Client: What is the target, and where would a binder sit on it?

Consultant: It is a polymerase nucleotidyl transferase domain-containing protein from Bacteroidota. The site spans helices, strands and loops, mixing nonpolar side chains with polar and charged ones.

Client: Here is the target sequence: MKKNREIVLNAIRSTLSQIAPAGTKVVLFGSRARGDARDDSDWDILIILDKTKLEADDYDNISYPLRELGWKLKECINPVMYTLKDWMKYSFSPFYHNVTNEGIILL

And here is the starting design, a 70-residue minibinder: SNELTPEQRAFNARFVRMGIAEAQRIIARKDEELRDDVQEILEIAIEMSEKYGFPRLKKAAEEARVKLNQ

Backbone model:
Amino acid sequence: MKKNREIVLNAIRSTLSQIAPAGTKVVLFGSRARGDARDDSDWDILIILDKTKLEADDYDNISYPLRELGWKLKECINPVMYTLKDWMKYSFSPFYHNVTNEGIILL
Amino acid sequence: SNELTPEQRAFNARFVRMGIAEAQRIIARKDEELRDDVQEILEIAIEMSEKYGFPRLKKAAEEARVKLNQ
Repeated sequence: MKKNREIVLNAIRSTLSQIAPAGTKVVLFGSRARGDARDDSDWDILIILDKTKLEADDYDNISYPLRELGWKLKECINPVMYTLKDWMKYSFSPFYHNVTNEGIILL
Repeated sequence: SNELTPEQRAFNARFVRMGIAEAQRIIARKDEELRDDVQEILEIAIEMSEKYGFPRLKKAAEEARVKLNQ
């Protein structure tokens, strides 16, 4: 069952505001950001943590709650996590370029 | 190509600023375990600042690098 785009984005923002560490940046990318999404398209969510290393707890505390939110909303929410260091390290990559060109900052 | 839209420039500048701030915090607390990571963050910040024209951020990153290496 399709949900309003803003309802889904507000749910993502609300969830991340409660669970993400201070300084975390969150960016919507992919077809939902470009505006060419189909009803069954994923919600591609880039999460950039203001730390130097990812830890197992980051997946449990951030990625997993977002996937659970997706199940509740009957949407496929696809979180992708980077540290700020790794995000900057790949600044020349096609992925970085695509996100900076089409991304929508959520937090 | 090296050219960014104003929005892309602002996006990149924000992340460079965050990287420098993180490096400065690690340097201030003298966390030697993260010394190599801090060096890498600062080198990337300098490179991006040169490439995209952030002279004040470049200067800040260079100053932090001097402090790290003393």

How are its variants judged?

Consultant: Each is compared with the incumbent, the best design so far. All structures and outcomes come from a computer model, with no experiment to confirm them. The initial incumbent is the starting design, which the model cannot place reliably on the target.

Client: What happens on changing phenylalanine 15 to isoleucine, in the binder's first helix?

Consultant: Predicted binding is about the same. Ile15 does find a modelled place against target Leu84, Trp87 and Met88, but those contacts bring no clear advantage, so the change is left behind.

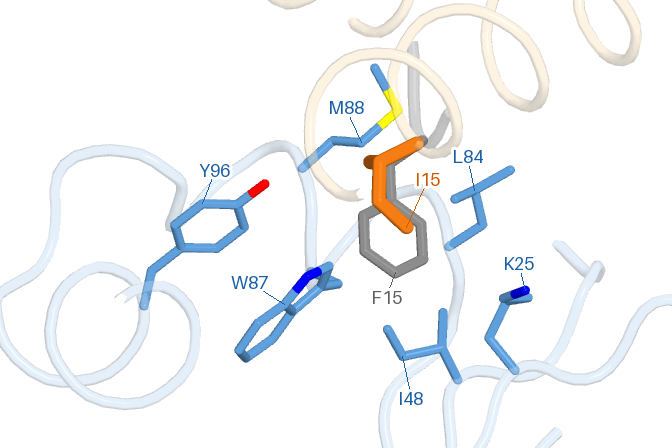
Phenylalanine 15 to isoleucine, with the old side chain gray, the new one orange and target residues, including Leu84, Trp87 and Met88, blue. Here and below, any dashes link polar atoms that lie close in one sampled model; only those that persist from model to model count as bonds in the text.

Client: And asparagine 12 to tryptophan, in the same helix?

Consultant: That is predicted to impair binding, so Asn12 stays. A small amide becomes a bulky ring system, but neither design has a dependable placement from which to read a cause.

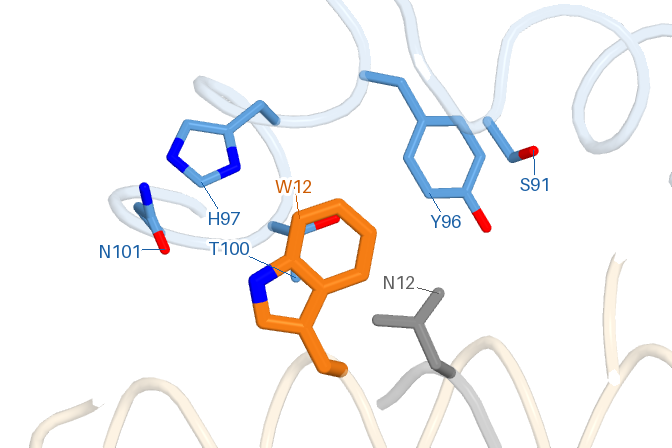
Asparagine 12 to tryptophan, with target Tyr96, His97 and Thr100.

Client: What about arginine 14 to leucine, also in that helix?

Consultant: The model finds it about as likely to bind as the incumbent, which stands. With or without this positive charge, the binder's position remains uncertain.

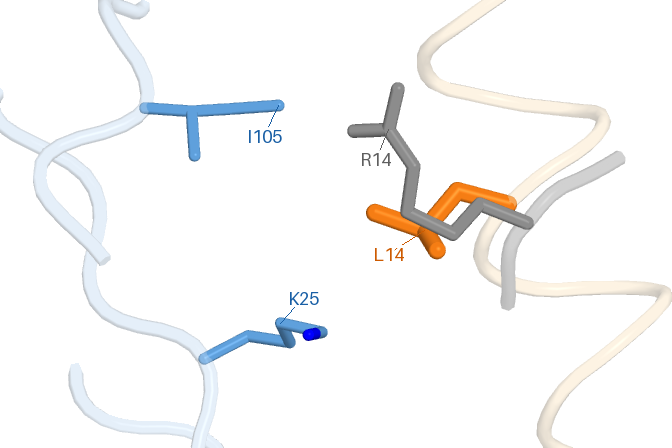
Arginine 14 to leucine, with target Lys25 and Ile105.

Client: How does nearby phenylalanine 11 to proline fare?

Consultant: It is less likely to bind, by the model, and is dropped. There are no trustworthy contacts to compare, though proline lacks a backbone amide hydrogen and may disturb the helix.

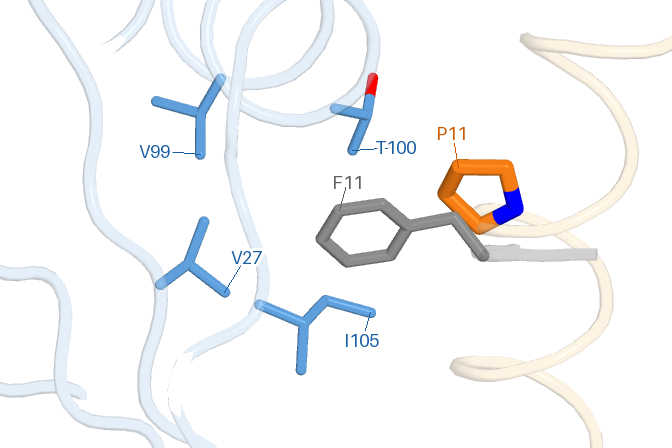
Phenylalanine 11 to proline, with target Val27, Thr100 and Ile105.

Client: And asparagine 12 to phenylalanine?

Consultant: This is predicted to impair binding and is set aside. The placement is still unresolved, but with tryptophan also losing, the position seems ill suited to large rings.

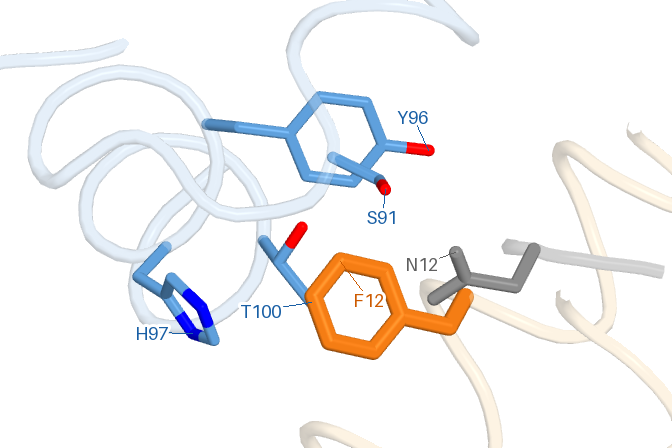
Asparagine 12 to phenylalanine, with target Ser91, Tyr96 and His97.

Client: What of leucine 34 to tryptophan, in a binder loop?

Consultant: By the model, binding becomes less likely, so Leu34 remains. Neither version settles convincingly on the target, leaving the cost of the larger side chain unexplained.

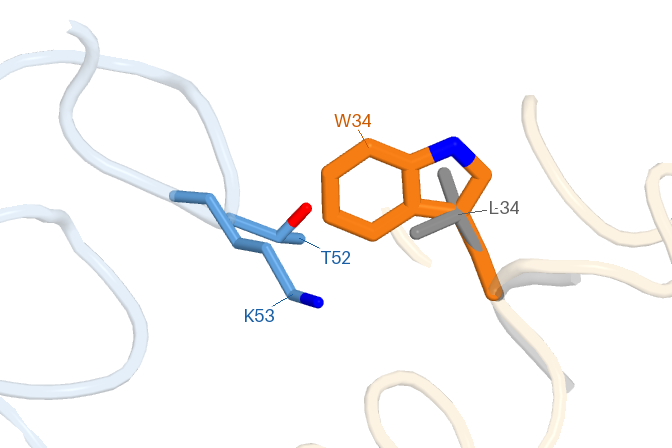
Leucine 34 to tryptophan, with target Thr52 and Lys53.

Client: What does glutamate 7 to lysine do, early in the first helix?

Consultant: It is predicted to improve binding greatly, and this variant becomes the incumbent. The binder now takes a definite position, with its Lys7 hydrogen bonding to the backbone of target Gly103. Lysine can donate a hydrogen bond to a backbone carbonyl, which charged glutamate cannot, and that may anchor this end of the helix.

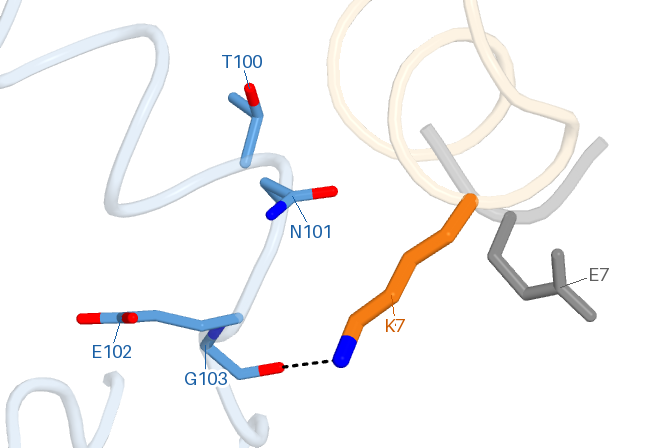
Glutamate 7 to lysine, with target Asn101, Glu102 and Gly103.

Client: And methionine 48 to glutamine, in the binder's second helix?

Consultant: That variant is far less likely to bind, by the model, and is discarded. Binder Met48 rests against target Met88 and Ser91, whereas with glutamine the model loses its reliable placement. The two side chains are similar in length, so methionine's nonpolar character is probably what matters.

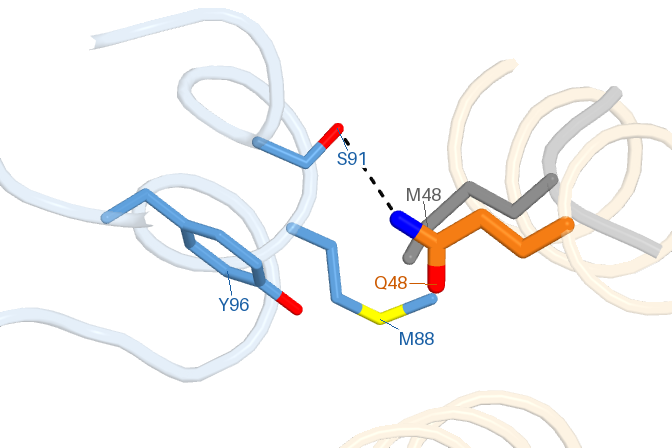
Methionine 48 to glutamine, with target Met88, Ser91 and Tyr96.

Client: How about lysine 7 to histidine?

Consultant: The change is predicted to impair binding, so Lys7 stays. The hydrogen bond disappears, and histidine only grazes target Thr100, Asn101 and Gly103, perhaps for lack of reach. Elsewhere, binder Phe15 trades target Tyr96 for Lys25, and binder Met48 loses target Met88.

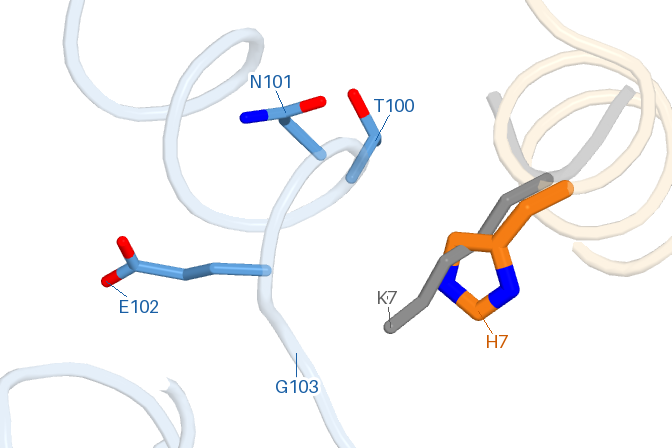
Lysine 7 to histidine, with target Thr100, Asn101 and Gly103.

Client: What about arginine 14 to leucine on the present incumbent?

Consultant: Here it is predicted to improve binding, and it is carried forward. Arg14 touches target Ile105 but holds its positive charge near target Lys25. Leucine lies against that lysine instead, presumably relieving repulsion. The same change makes little difference in the starting design, suggesting that it pays only once the binder is seated.

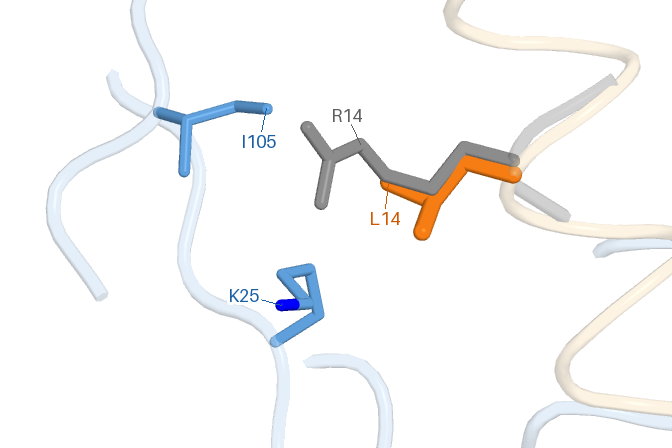
Arginine 14 to leucine, with target Lys25 and Ile105.

Client: And asparagine 12 to leucine?

Consultant: Binding is much less likely, by the model, and Asn12 is retained. It sits against target Tyr96 and hydrogen bonds to it, while with leucine the binder's position becomes uncertain. Leucine is close in size but cannot make that bond, so all three replacements here point to a need for the small polar amide.

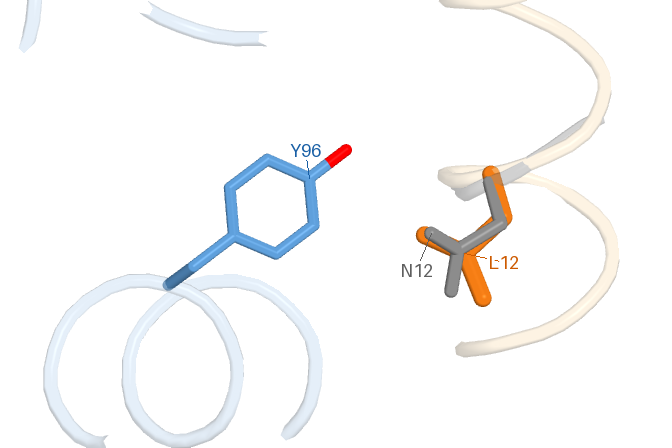
Asparagine 12 to leucine, with target Tyr96.

Client: What comes of glutamate 40 to aspartate, in the second helix?

Consultant: Predicted binding hardly moves, and the incumbent stands. Glu40 forms salt bridges with target Lys85 and Lys89, while the shorter aspartate only brushes Lys85. Those bridges apparently add little, as is common where water competes for charged groups.

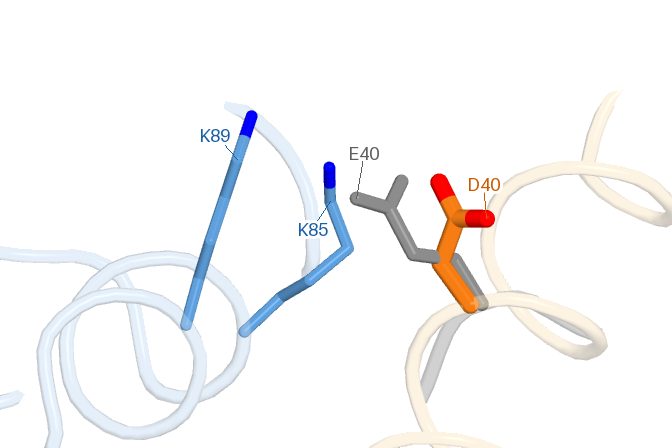
Glutamate 40 to aspartate, with target Lys85 and Lys89.

Client: And valine 38 to alanine, in the same helix?

Consultant: This variant is more likely to bind, by the model, and takes over as incumbent. Neither residue keeps in contact with the target, so contacts do not explain the gain. Alanine favors helices more than valine does, which might steady the binder.

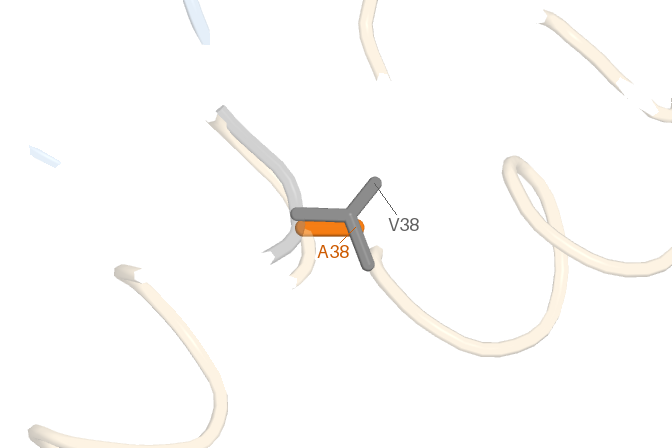
Valine 38 to alanine, with no target residue near enough to draw.

Client: How does methionine 18 to tyrosine fare, in the first helix?

Consultant: It is predicted to impair binding severely, so Met18 stays. Both residues lie against target Lys25 and Leu84, and tyrosine even adds a hydrogen bond to Lys25. The contacts do not account for the loss, though a rigid ring may fit less well than a flexible chain.

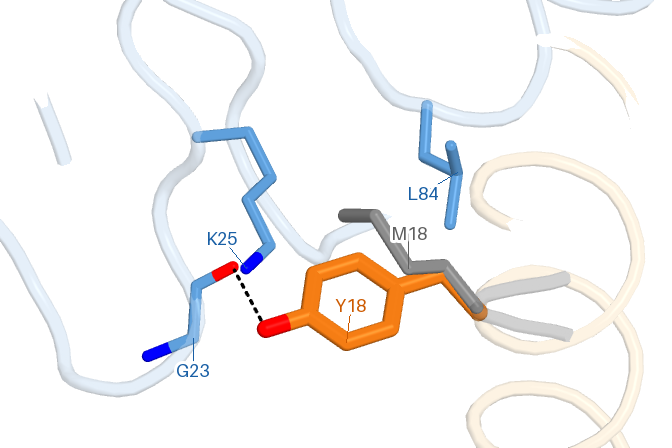
Methionine 18 to tyrosine, with target Gly23, Lys25 and Leu84.

Client: What about glutamate 22 to leucine, a turn further along?

Consultant: That is predicted to improve binding, giving a new incumbent. Glu22 touches target Lys51 but puts its negative charge near target Asp50. Leucine nestles against both and also reaches target Leu84, so it plausibly replaces repulsion with nonpolar contact.

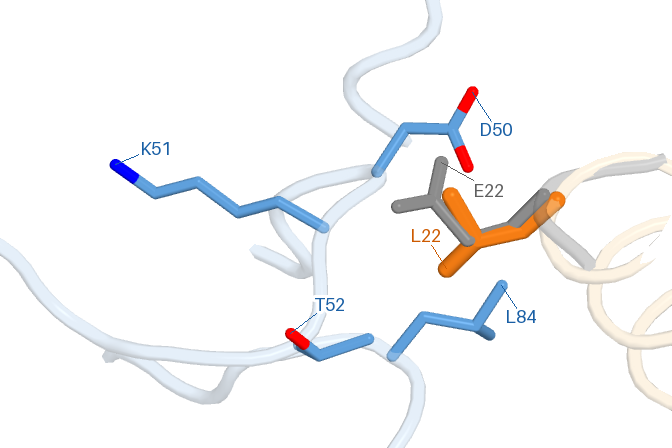
Glutamate 22 to leucine, with target Asp50, Lys51 and Leu84.

Client: And phenylalanine 15 to isoleucine on this incumbent?

Consultant: The model again sees no real difference, so Phe15 is kept. Its ring meets target Ile48, Trp87 and Tyr96, while isoleucine meets Trp87 and Met88. Binder Phe11 gains target Trp87 and Val99 but loses Gly103, binder Lys7 loses its contact with target Asn101, and binder Glu40 loses its bridge to target Lys89. These shifts may roughly cancel.

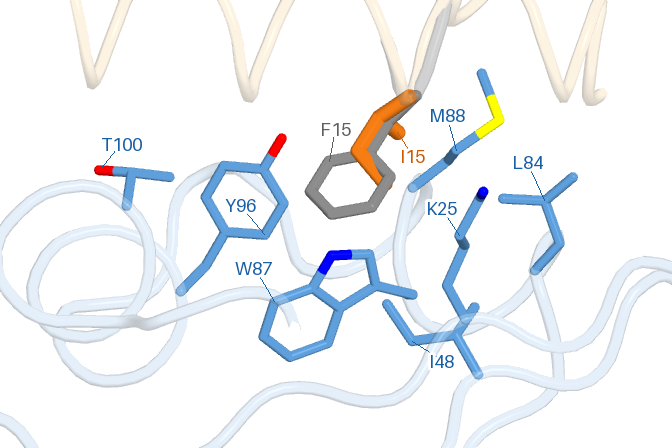
Phenylalanine 15 to isoleucine, with target Ile48, Trp87, Met88 and Tyr96.

Client: What does leucine 22 to proline do?

Consultant: It makes binding far less likely, by the model, and is rejected. Leucine's close fit against target Asp50, Lys51 and Leu84 dwindles to glancing contact with Asp50 and Leu84. Binder Asp37 also loses its salt bridge to target Lys53, so proline may be distorting the helix and shifting its surroundings.

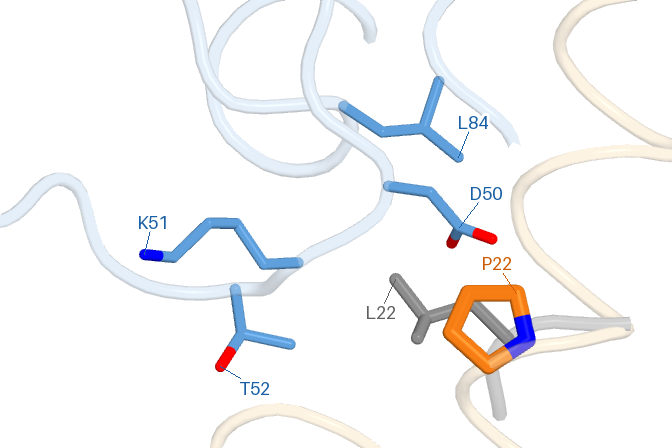
Leucine 22 to proline, with target Asp50, Lys51 and Leu84.

Client: And phenylalanine 11 to asparagine?

Consultant: Predicted binding is essentially unchanged, and Phe11 stays. The ring covers target Val27, Thr100, Gly103 and Ile105. Asparagine touches only Thr100 but hydrogen bonds to its backbone, which may compensate. That suggests proline's cost here has more to do with the helix backbone than with losing the ring.

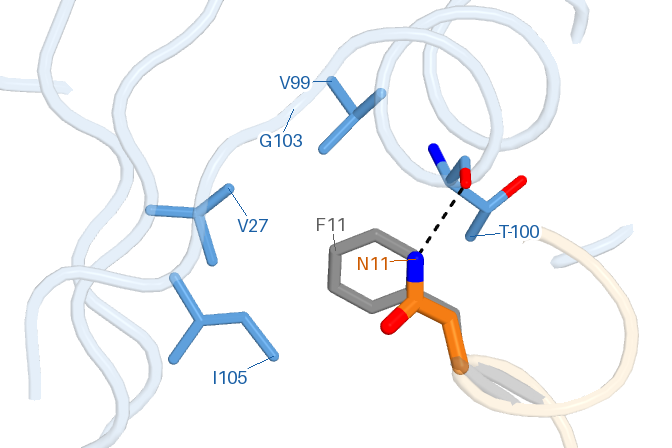
Phenylalanine 11 to asparagine, with target Val27, Thr100, Gly103 and Ile105.

Client: Which design comes out best overall?

Consultant: The one combining glutamate 7 to lysine, arginine 14 to leucine, valine 38 to alanine and glutamate 22 to leucine. By the model, it is far more likely to bind than the start, and its interface is predicted with confidence.

Its sequence is: SNELTPKQRAFNALFVRMGIALAQRIIARKDEELRDDAQEILEIAIEMSEKYGFPRLKKAAEEARVKLNQ

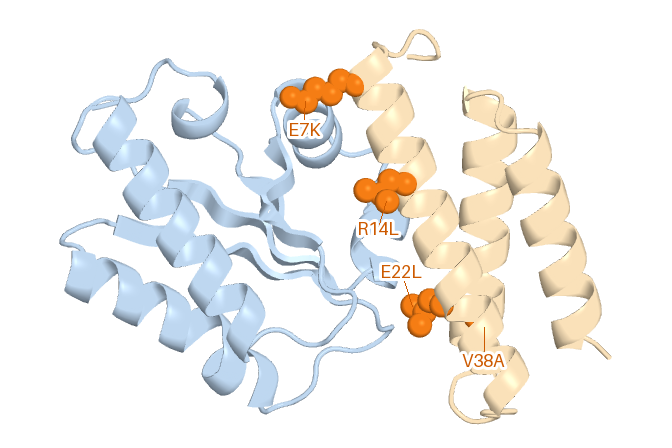
The whole final complex, with the target pale blue, the binder pale orange and the side chains that differ from the start as orange spheres.

Client: So what does this target want from a binder?

Consultant: The predictions favor two helices bearing a nonpolar face and a few well-placed polar groups. On the first helix, they prefer a long donor, Lys7, for the backbone of target Gly103, and a small amide, Asn12, for target Tyr96. They favor leucine at binder positions 14 and 22, beside target Lys25 and Asp50, and flexible methionine at 18 and 48, against target Leu84 and Met88 respectively. Binder Ile41 and Ile44 also meet target Met88, though no variant tests them. Away from the interface, alanine is preferred to valine at position 38.

Binder positions 11, 15 and 40 touch the target but allow some latitude, accepting asparagine, isoleucine and aspartate respectively. The predictions argue against like charges next to target Lys25 or Asp50 and, in the binder, against proline at 11 or 22, glutamate or histidine at 7, nonpolar replacements at 12, tyrosine at 18 and glutamine at 48.